# Side-chain replacements in a nanobody directed at a HIT domain-containing protein

The starting design was a nanobody (VHH) of 124 residues, modelled against a HIT domain-containing protein from the Terrabacteria group. It sat with its CDR2 and CDR3 loops across a target helix and a neighboring acidic loop, and it also reached the target's C-terminal tail. Every structure and effect on binding described here was predicted by computation rather than measured.

Target sequence: MDCLFCKMIKGDVPCKKIYEDDLVIGILDLYPDSDGHTLIIPKEHYEDLTKIPNELLIHINDVVKEIMPTLMDKMKAKSFSTRVNYGESQAIKHYHMHLLPNYHMKPVTIKQDEAYDILKDVFKSN

Starting nanobody: QVQLVESGGGLVQAGDSLTLSCAASGRTFTLKAMGWFRQHPGKEREFVASIYLSSGIAYYADSVKGRFTISRDDVKNMVYLQMNSLKPEDTAVYYCAAALRLRSVREEGNYDYWGQGTQVTVSS

Predicted starting complex, target first:
């Protein structure tokens, strides 16, 4: 079956990408649960937490450690949550980690497009 | 700052093996990735191999897959390139590089520190 995240990674479906390295992309969630709600998605398809290799989980955590302070600063966040869904709560069967600045601490105040304008060049290498 | 020093280059025959070493010193705890690039005579520098330091996940150029292995020794702050089944086309100056940020580890523009290079010559 075709995977939405795999299509986004191939460039077949548009997405608002704010981070990329050789192993993962970071995209803004279309319907954010907090300002700057980001998905970290491995480029290789793994269905869920039980399938993804541990070394890739280490890499994903390292990405979070690198980008969290700046993501919080740009979203004016005082707290930060990560979330990994499994089973029925995982809508897309391609492993992804949710990054949620101020999750359940403050209401969403900006739309995905507004967060993208703030974040689109923040994590680029060049 | 970080300093990188390569060693282990030399003259070998086709089919031989060679191990390159890269010693990192200074603020090495800030490094996220290290890699090897090479420059053939008269050509632009090209990617050879790289490794994300935390995860140990490695990448290789197609021309060296199956023959070269990159590894790390976190205690010694060393990165190694084991080169097996060497060919005359592997002749180049080999450069060690290190990156402060996670990004593509195959792009030389993403690397912040570079060694001076070590010559590898493979005779037929």
């Amino acid at each position: 079956m075709d995977c939405l995240f795999c299509k986004m990674i191939k460039g077949d479906v548009p997405c608002k990408k704010i981070y990329e390295d050789d192993l993962v992309i970071g995209i803004l969630d279309l319907y954010p649960d907090s300002d700057g709600h980001t998905l970290i998605i491995p480029k290789e398809h793994y269905e869920d937490l039980t399938k993804i290799p541990n070394e890739l989980l280490i890499h994903i955590n390292d990405v979070v450690k690198e980008i969290m302070p700046t993501l919080m600063d740009k979203m004016k966040a005082k707290s930060f949550s990560t979330r990994v869904n499994y089973g029925e709560s995982q809508a897309i069967k391609h492993y992804h980690m949710h990054l949620l600045p101020n999750y359940h601490m403050k209401p969403v105040t900006i739309k995905q497009d507004e967060a993208y304008d703030i974040l689109k060049d923040v994590f680029k290498s060049n | 700052q970080v300093q990188l020093v390569e060693s282990g280059g030399g003259l070998v025959q086709a089919g031989d093996s060679l191990t390159l070493s890269c010693a990192a010193s200074g603020r090495t705890f800030t490094l996220k990735a290290m890699g090897w690039f090479r420059q053939h005579p008269g050509k632009e520098r090209e990617f050879v191999a790289s490794i994300y330091l935390s995860s140990g996940i490695a990448y290789y150029a197609d021309s060296v897959k199956g023959r070269f292995t990159i590894s790390r020794d976190d205690v010694k702050n060393m990165v190694y390139l084991q080169m097996n089944s060497l060919k005359p086309e592997d002749t180049a100056v080999y450069y060690c590089a290190a990156a402060l940020r996670l990004r593509s580890v195959r792009e030389e523009g993403n690397y912040d520190y570079w060694g001076q290079g070590t010559q590898v010559t493979v005779s037929s």

Residues were numbered sequentially along each chain, without an antibody numbering scheme. In CDR2, Y52, S55, I57 and Y59 covered a patch formed by target D22, L23, E55, I58 and H59, while S54 hydrogen-bonded to target D62. K32 of CDR1 formed a salt bridge with that same aspartate. In CDR3, L102 lay against the target helix, R103 and N110 hydrogen-bonded to target S125, and S104, V105 and R106 converged on target D22.

Each trial was compared with the baseline, meaning the best design up to that point.

## Trial 1: Y52V

Valine replaced binder Y52, which lay against target D22, L23 and H59 and hydrogen-bonded to both the backbone and side chain of D22. The variant ranked far worse and was discarded. It could not be placed reliably on the target, plausibly because valine had neither the reach of the ring nor its hydroxyl.

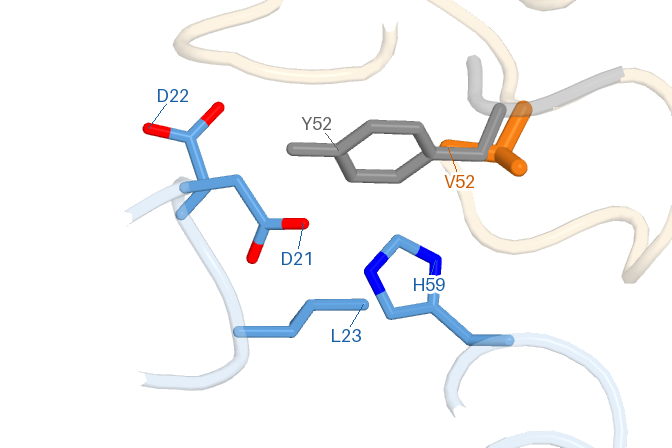
Y52V beside target D21, D22, L23 and H59, with the old side chain in gray, the new one in orange and target residues in blue. These views use one predicted model apiece and draw its polar contacts as dashes; the text counts only contacts that most of the models share.

## Trial 2: Y52D

The same tyrosine, spanning the target's acidic loop and H59, was changed to aspartate. The calculation strongly disfavored this replacement, and the baseline stood. No dependable pose emerged. Aspartate probably gave up the ring's packing while bringing a negative charge toward target D21 and D22.

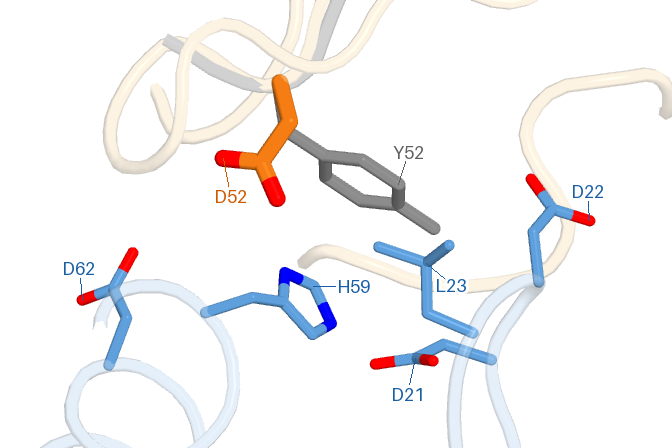
Y52D, laid onto the earlier design's pose, with target D21, D22, L23, H59 and D62.

## Trial 3: R103N

Binder R103, which touched and hydrogen-bonded to target S125, became asparagine. The ranking was essentially unchanged, and the replacement was not kept. N103 still rested against S125 without the hydrogen bond. Binder Y52 lost its packing and side-chain bond with target D22, and binder L102 lost its backbone bond to target Y19. The arginine therefore seemed dispensable.

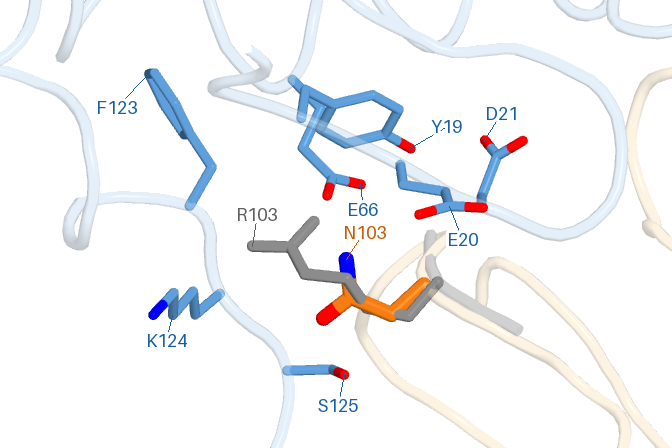
R103N among target Y19, E20, D21, E66, F123, K124 and S125.

## Trial 4: S55A/R103G

Alanine replaced binder S55, which lay against target I58 and H59, and glycine replaced R103, a partner of target S125. The modelled interface improved, and the pair entered the baseline.

A55 kept the serine's contacts, whereas G103 only grazed target Y19 through D22. Binder L102 gained contact with target H59 but lost its bond to Y19, and binder Y52 lost its bond to the target D22 side chain. Alanine may have suited the nonpolar I58 better, or glycine may have let CDR3 settle against the helix. Neither replacement was tried alone, so the credit could not be divided.

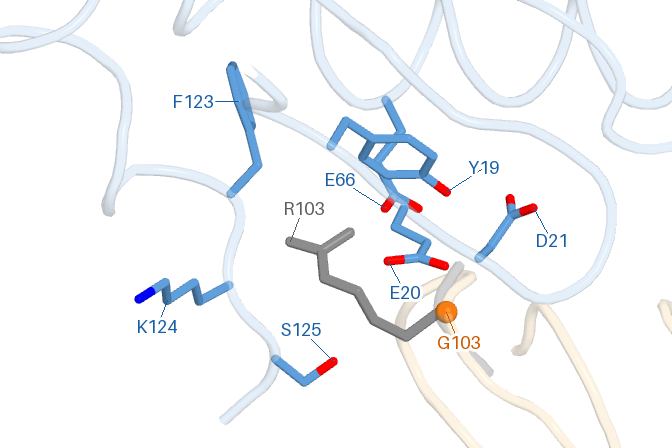
R103G among target Y19, E20, D21, E66, F123, K124 and S125.

## Trial 5: K32R/Y52V

Binder K32, which in this baseline only brushed target E66, became arginine. Y52, still bonded to the target D22 backbone and lying against D22, L23 and H59, became valine. The combination ranked far worse and was dropped. Its position on the target was uncertain. Y52V alone had behaved similarly, so the result said little about K32R.

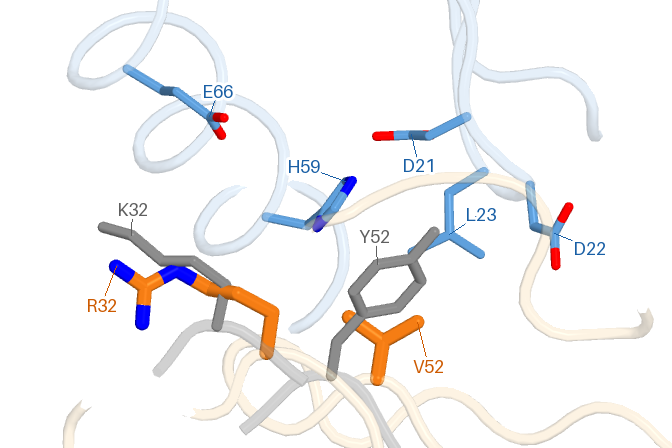
Y52V and K32R with target D21, D22, L23, H59 and E66.

## Trial 6: R106D

Aspartate replaced binder R106, reversing the charge of a residue that formed a salt bridge with target D22. The variant ranked about level with the baseline and was not adopted. D106 made a backbone hydrogen bond to D22, although the like charges lay close together. Binder Y52 regained its bond to the D22 side chain, S104 lost its own, and Y59 left target L23. The salt bridge apparently contributed little, or the new bonds offset its loss.

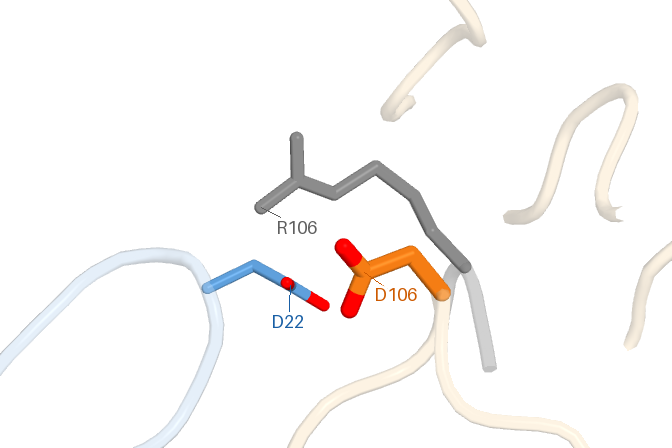
R106D next to target D22.

## Trial 7: R106Q

The same arginine, paired with target D22, was exchanged for neutral glutamine. The calculation showed no clear preference, so R106 stayed. Q106 rested against D22 and bonded to it through the backbone, while binder R101 gained a hydrogen bond to target S125. Since positive, negative and neutral residues fared alike, charge seemed unimportant at this position.

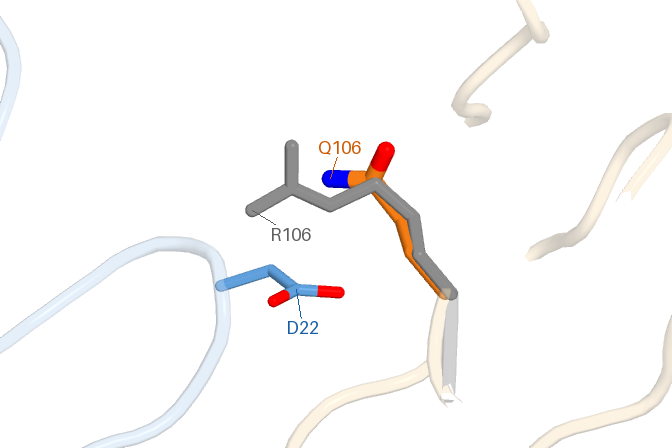
R106Q next to target D22.

## Trial 8: Y52K/V105Y

Lysine replaced binder Y52 at target D22, L23 and H59, and tyrosine replaced V105, whose backbone bonded to D22. The modelled interface deteriorated sharply, and neither change was retained. No trustworthy contacts could be assigned. Loss of the ring at position 52 was the likeliest cause, although the added bulk at 105 could have contributed.

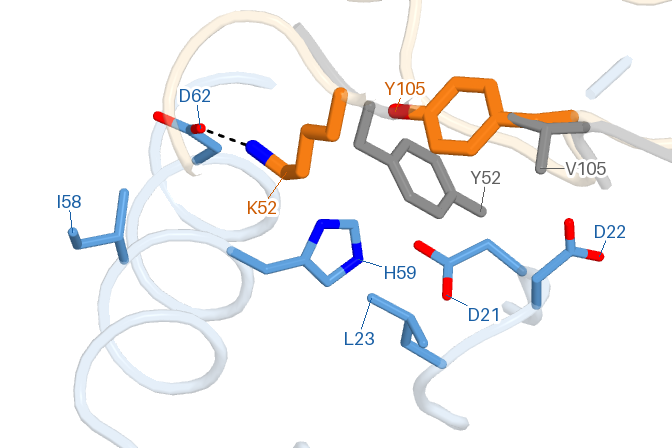
Y52K and V105Y with target D21, D22, L23, I58, H59 and D62.

## Trial 9: Y52L/S104D

Binder Y52 and S104, both hydrogen-bonded to target D22, became leucine and aspartate, respectively. This pair was heavily disfavored by the calculation and set aside. The nanobody found no convincing placement. Leucine may have been a poor substitute for a flat, hydrogen-bonding side chain, and D104 may have been repelled by the acidic loop, but the effects were not separated.

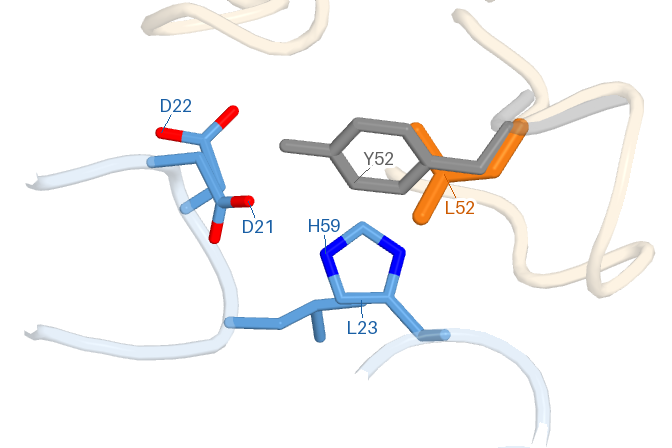
Y52L, superimposed on the earlier design's pose, with target D21, D22, L23 and H59.

## Trial 10: Y52R/A55G

Arginine took the place of binder Y52 against target D22, L23 and H59, and glycine that of A55 against I58 and H59. The design ranked far below the baseline, which was retained. Its pose was unresolved. As with lysine, a positive charge near the acidic loop did not appear to compensate for the tyrosine, though removing the methyl group at 55 may also have mattered.

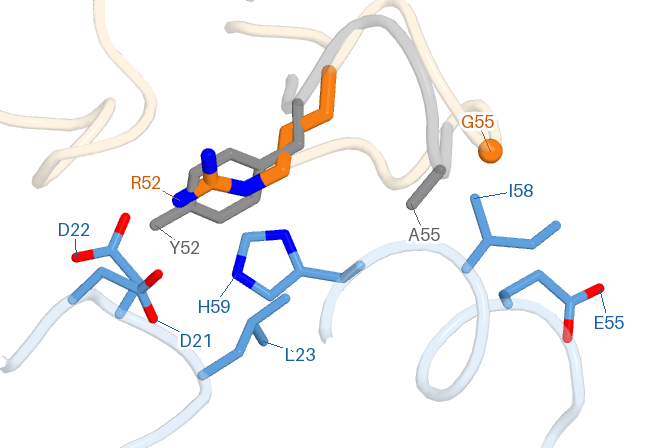
Y52R and A55G with target D21, D22, L23, E55, I58 and H59.

## Trial 11: L102P

Proline replaced binder L102, which lay across target H59, D62, V63 and E66 and bonded to E66 through its backbone. The variant ranked worse, and leucine was kept. P102 lost the H59 contact and the E66 bond, consistent with proline's shorter reach and lack of an amide hydrogen.

Elsewhere, binder R101 met target E66 and the G103 backbone bonded to target Y19, but A55 left target H59 and S104 lost its bond to target D22. These shifts suggested that proline had also reshaped the loop.

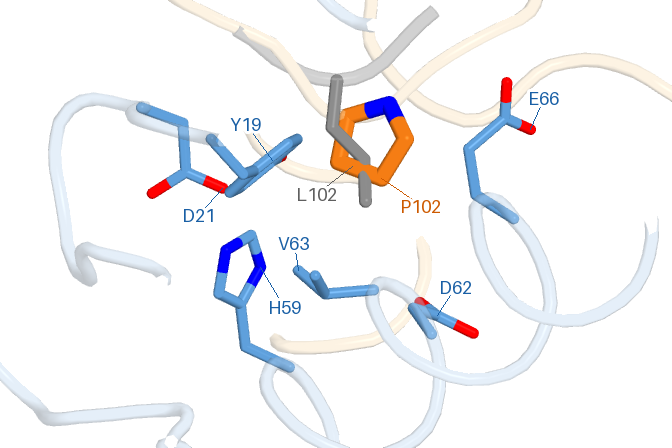
L102P with target Y19, D21, H59, D62, V63 and E66.

## Trial 12: G109A

Binder G109, a CDR3 residue without a consistent target contact, became alanine. The ranking hardly moved, and glycine remained. A109 only skimmed target N126, at the end of the chain, where an extra methyl group probably had little to gain or disturb.

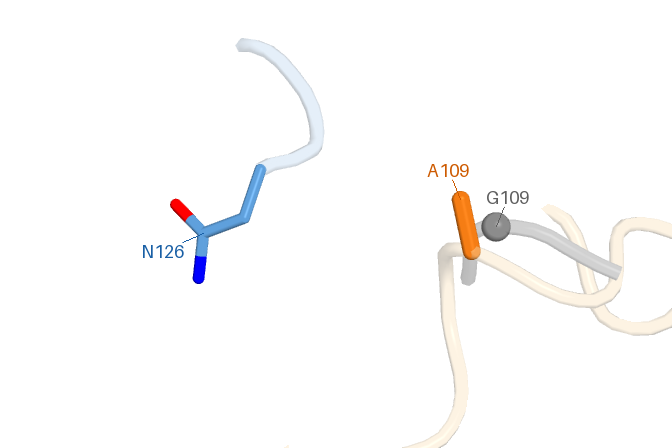
G109A near target N126.

## Trial 13: V105R

Arginine replaced binder V105, whose backbone hydrogen-bonded to target D22. The calculation favored the change, and it was carried forward. R105 kept that bond, the backbone of binder G103 gained one to target Y19, and binder Y59 lost contact with target L23. No new salt bridge appeared, so the contacts did not clearly explain the gain. Longer-range attraction to the acidic loop was one possibility.

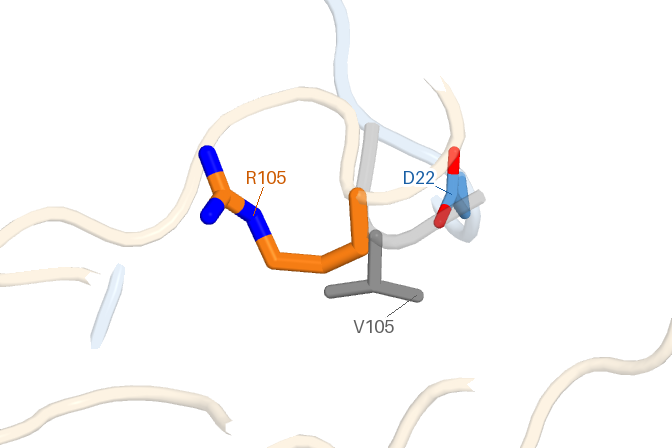
V105R beside target D22.

## Trial 14: Y59R

Binder Y59, by then in only marginal contact with target D22, was changed to arginine. This design ranked better and became the baseline. R59 lay against target L23, restoring a contact that the tyrosine had lost, while the bond from binder G103 to target Y19 disappeared. The long side chain probably supplied nonpolar packing along with a charge compatible with the nearby acidic residues.

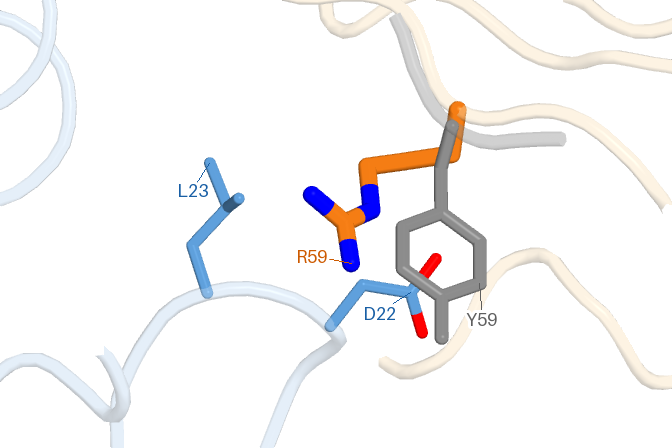
Y59R beside target D22 and L23.

## Trial 15: K32F/R101Y

Phenylalanine replaced binder K32, which lightly touched target E66, and tyrosine replaced R101, which grazed target E66 and N126. The modelled interface deteriorated severely, leaving the baseline unchanged. No reliable pose was obtained, and the slight original contacts did not account for so large an effect. Removing positive charges near an acidic surface, or crowding the loops with rings, could have been responsible.

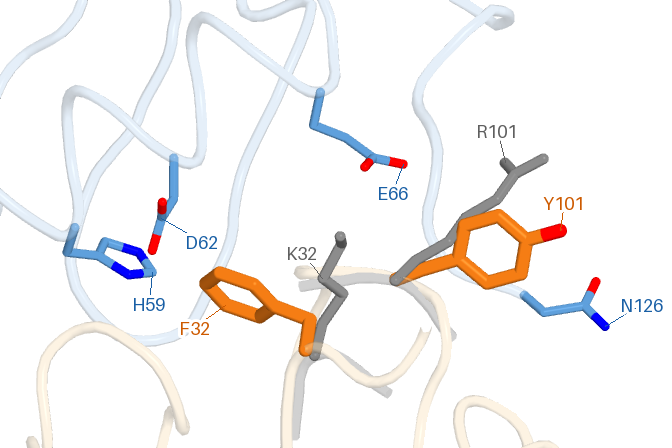
R101Y and K32F with target H59, D62, E66 and N126.

## The design carrying S55A/Y59R/R103G/V105R

The best design overall came from trial 14. It ranked far better than the starting nanobody, and its interface was predicted with confidence.

Final nanobody: QVQLVESGGGLVQAGDSLTLSCAASGRTFTLKAMGWFRQHPGKEREFVASIYLSAGIARYADSVKGRFTISRDDVKNMVYLQMNSLKPEDTAVYYCAAALRLGSRREEGNYDYWGQGTQVTVSS

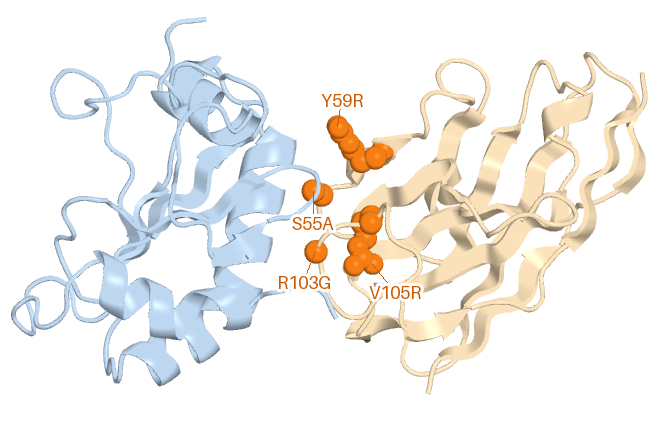
The whole final complex, with the target in pale blue, the binder in pale orange and the side chains that differ from the start as orange spheres.

The predictions favored a binder built around Y52 and L102. In the final model, the tyrosine lay against target D21, D22, L23 and H59 and bonded to the D22 backbone. The leucine covered target H59, D62, V63 and E66, with a backbone bond to E66. Supporting contacts, never varied, joined binder S54 to target D62, I57 to target L23, E55 and L56, and N110 to target S125.

Around this core, the calculation preferred small residues at binder positions 55 and 103, taken as a pair, and arginine at 59 and 105, near the acidic loop. It was indifferent to the replacements tried at 106 and 109. The changes to avoid, on these predictions, were proline at 102, the joint exchange of K32 and R101 for aromatic residues, and above all the loss of Y52: every design lacking it ranked far worse, although no other aromatic residue was tried there.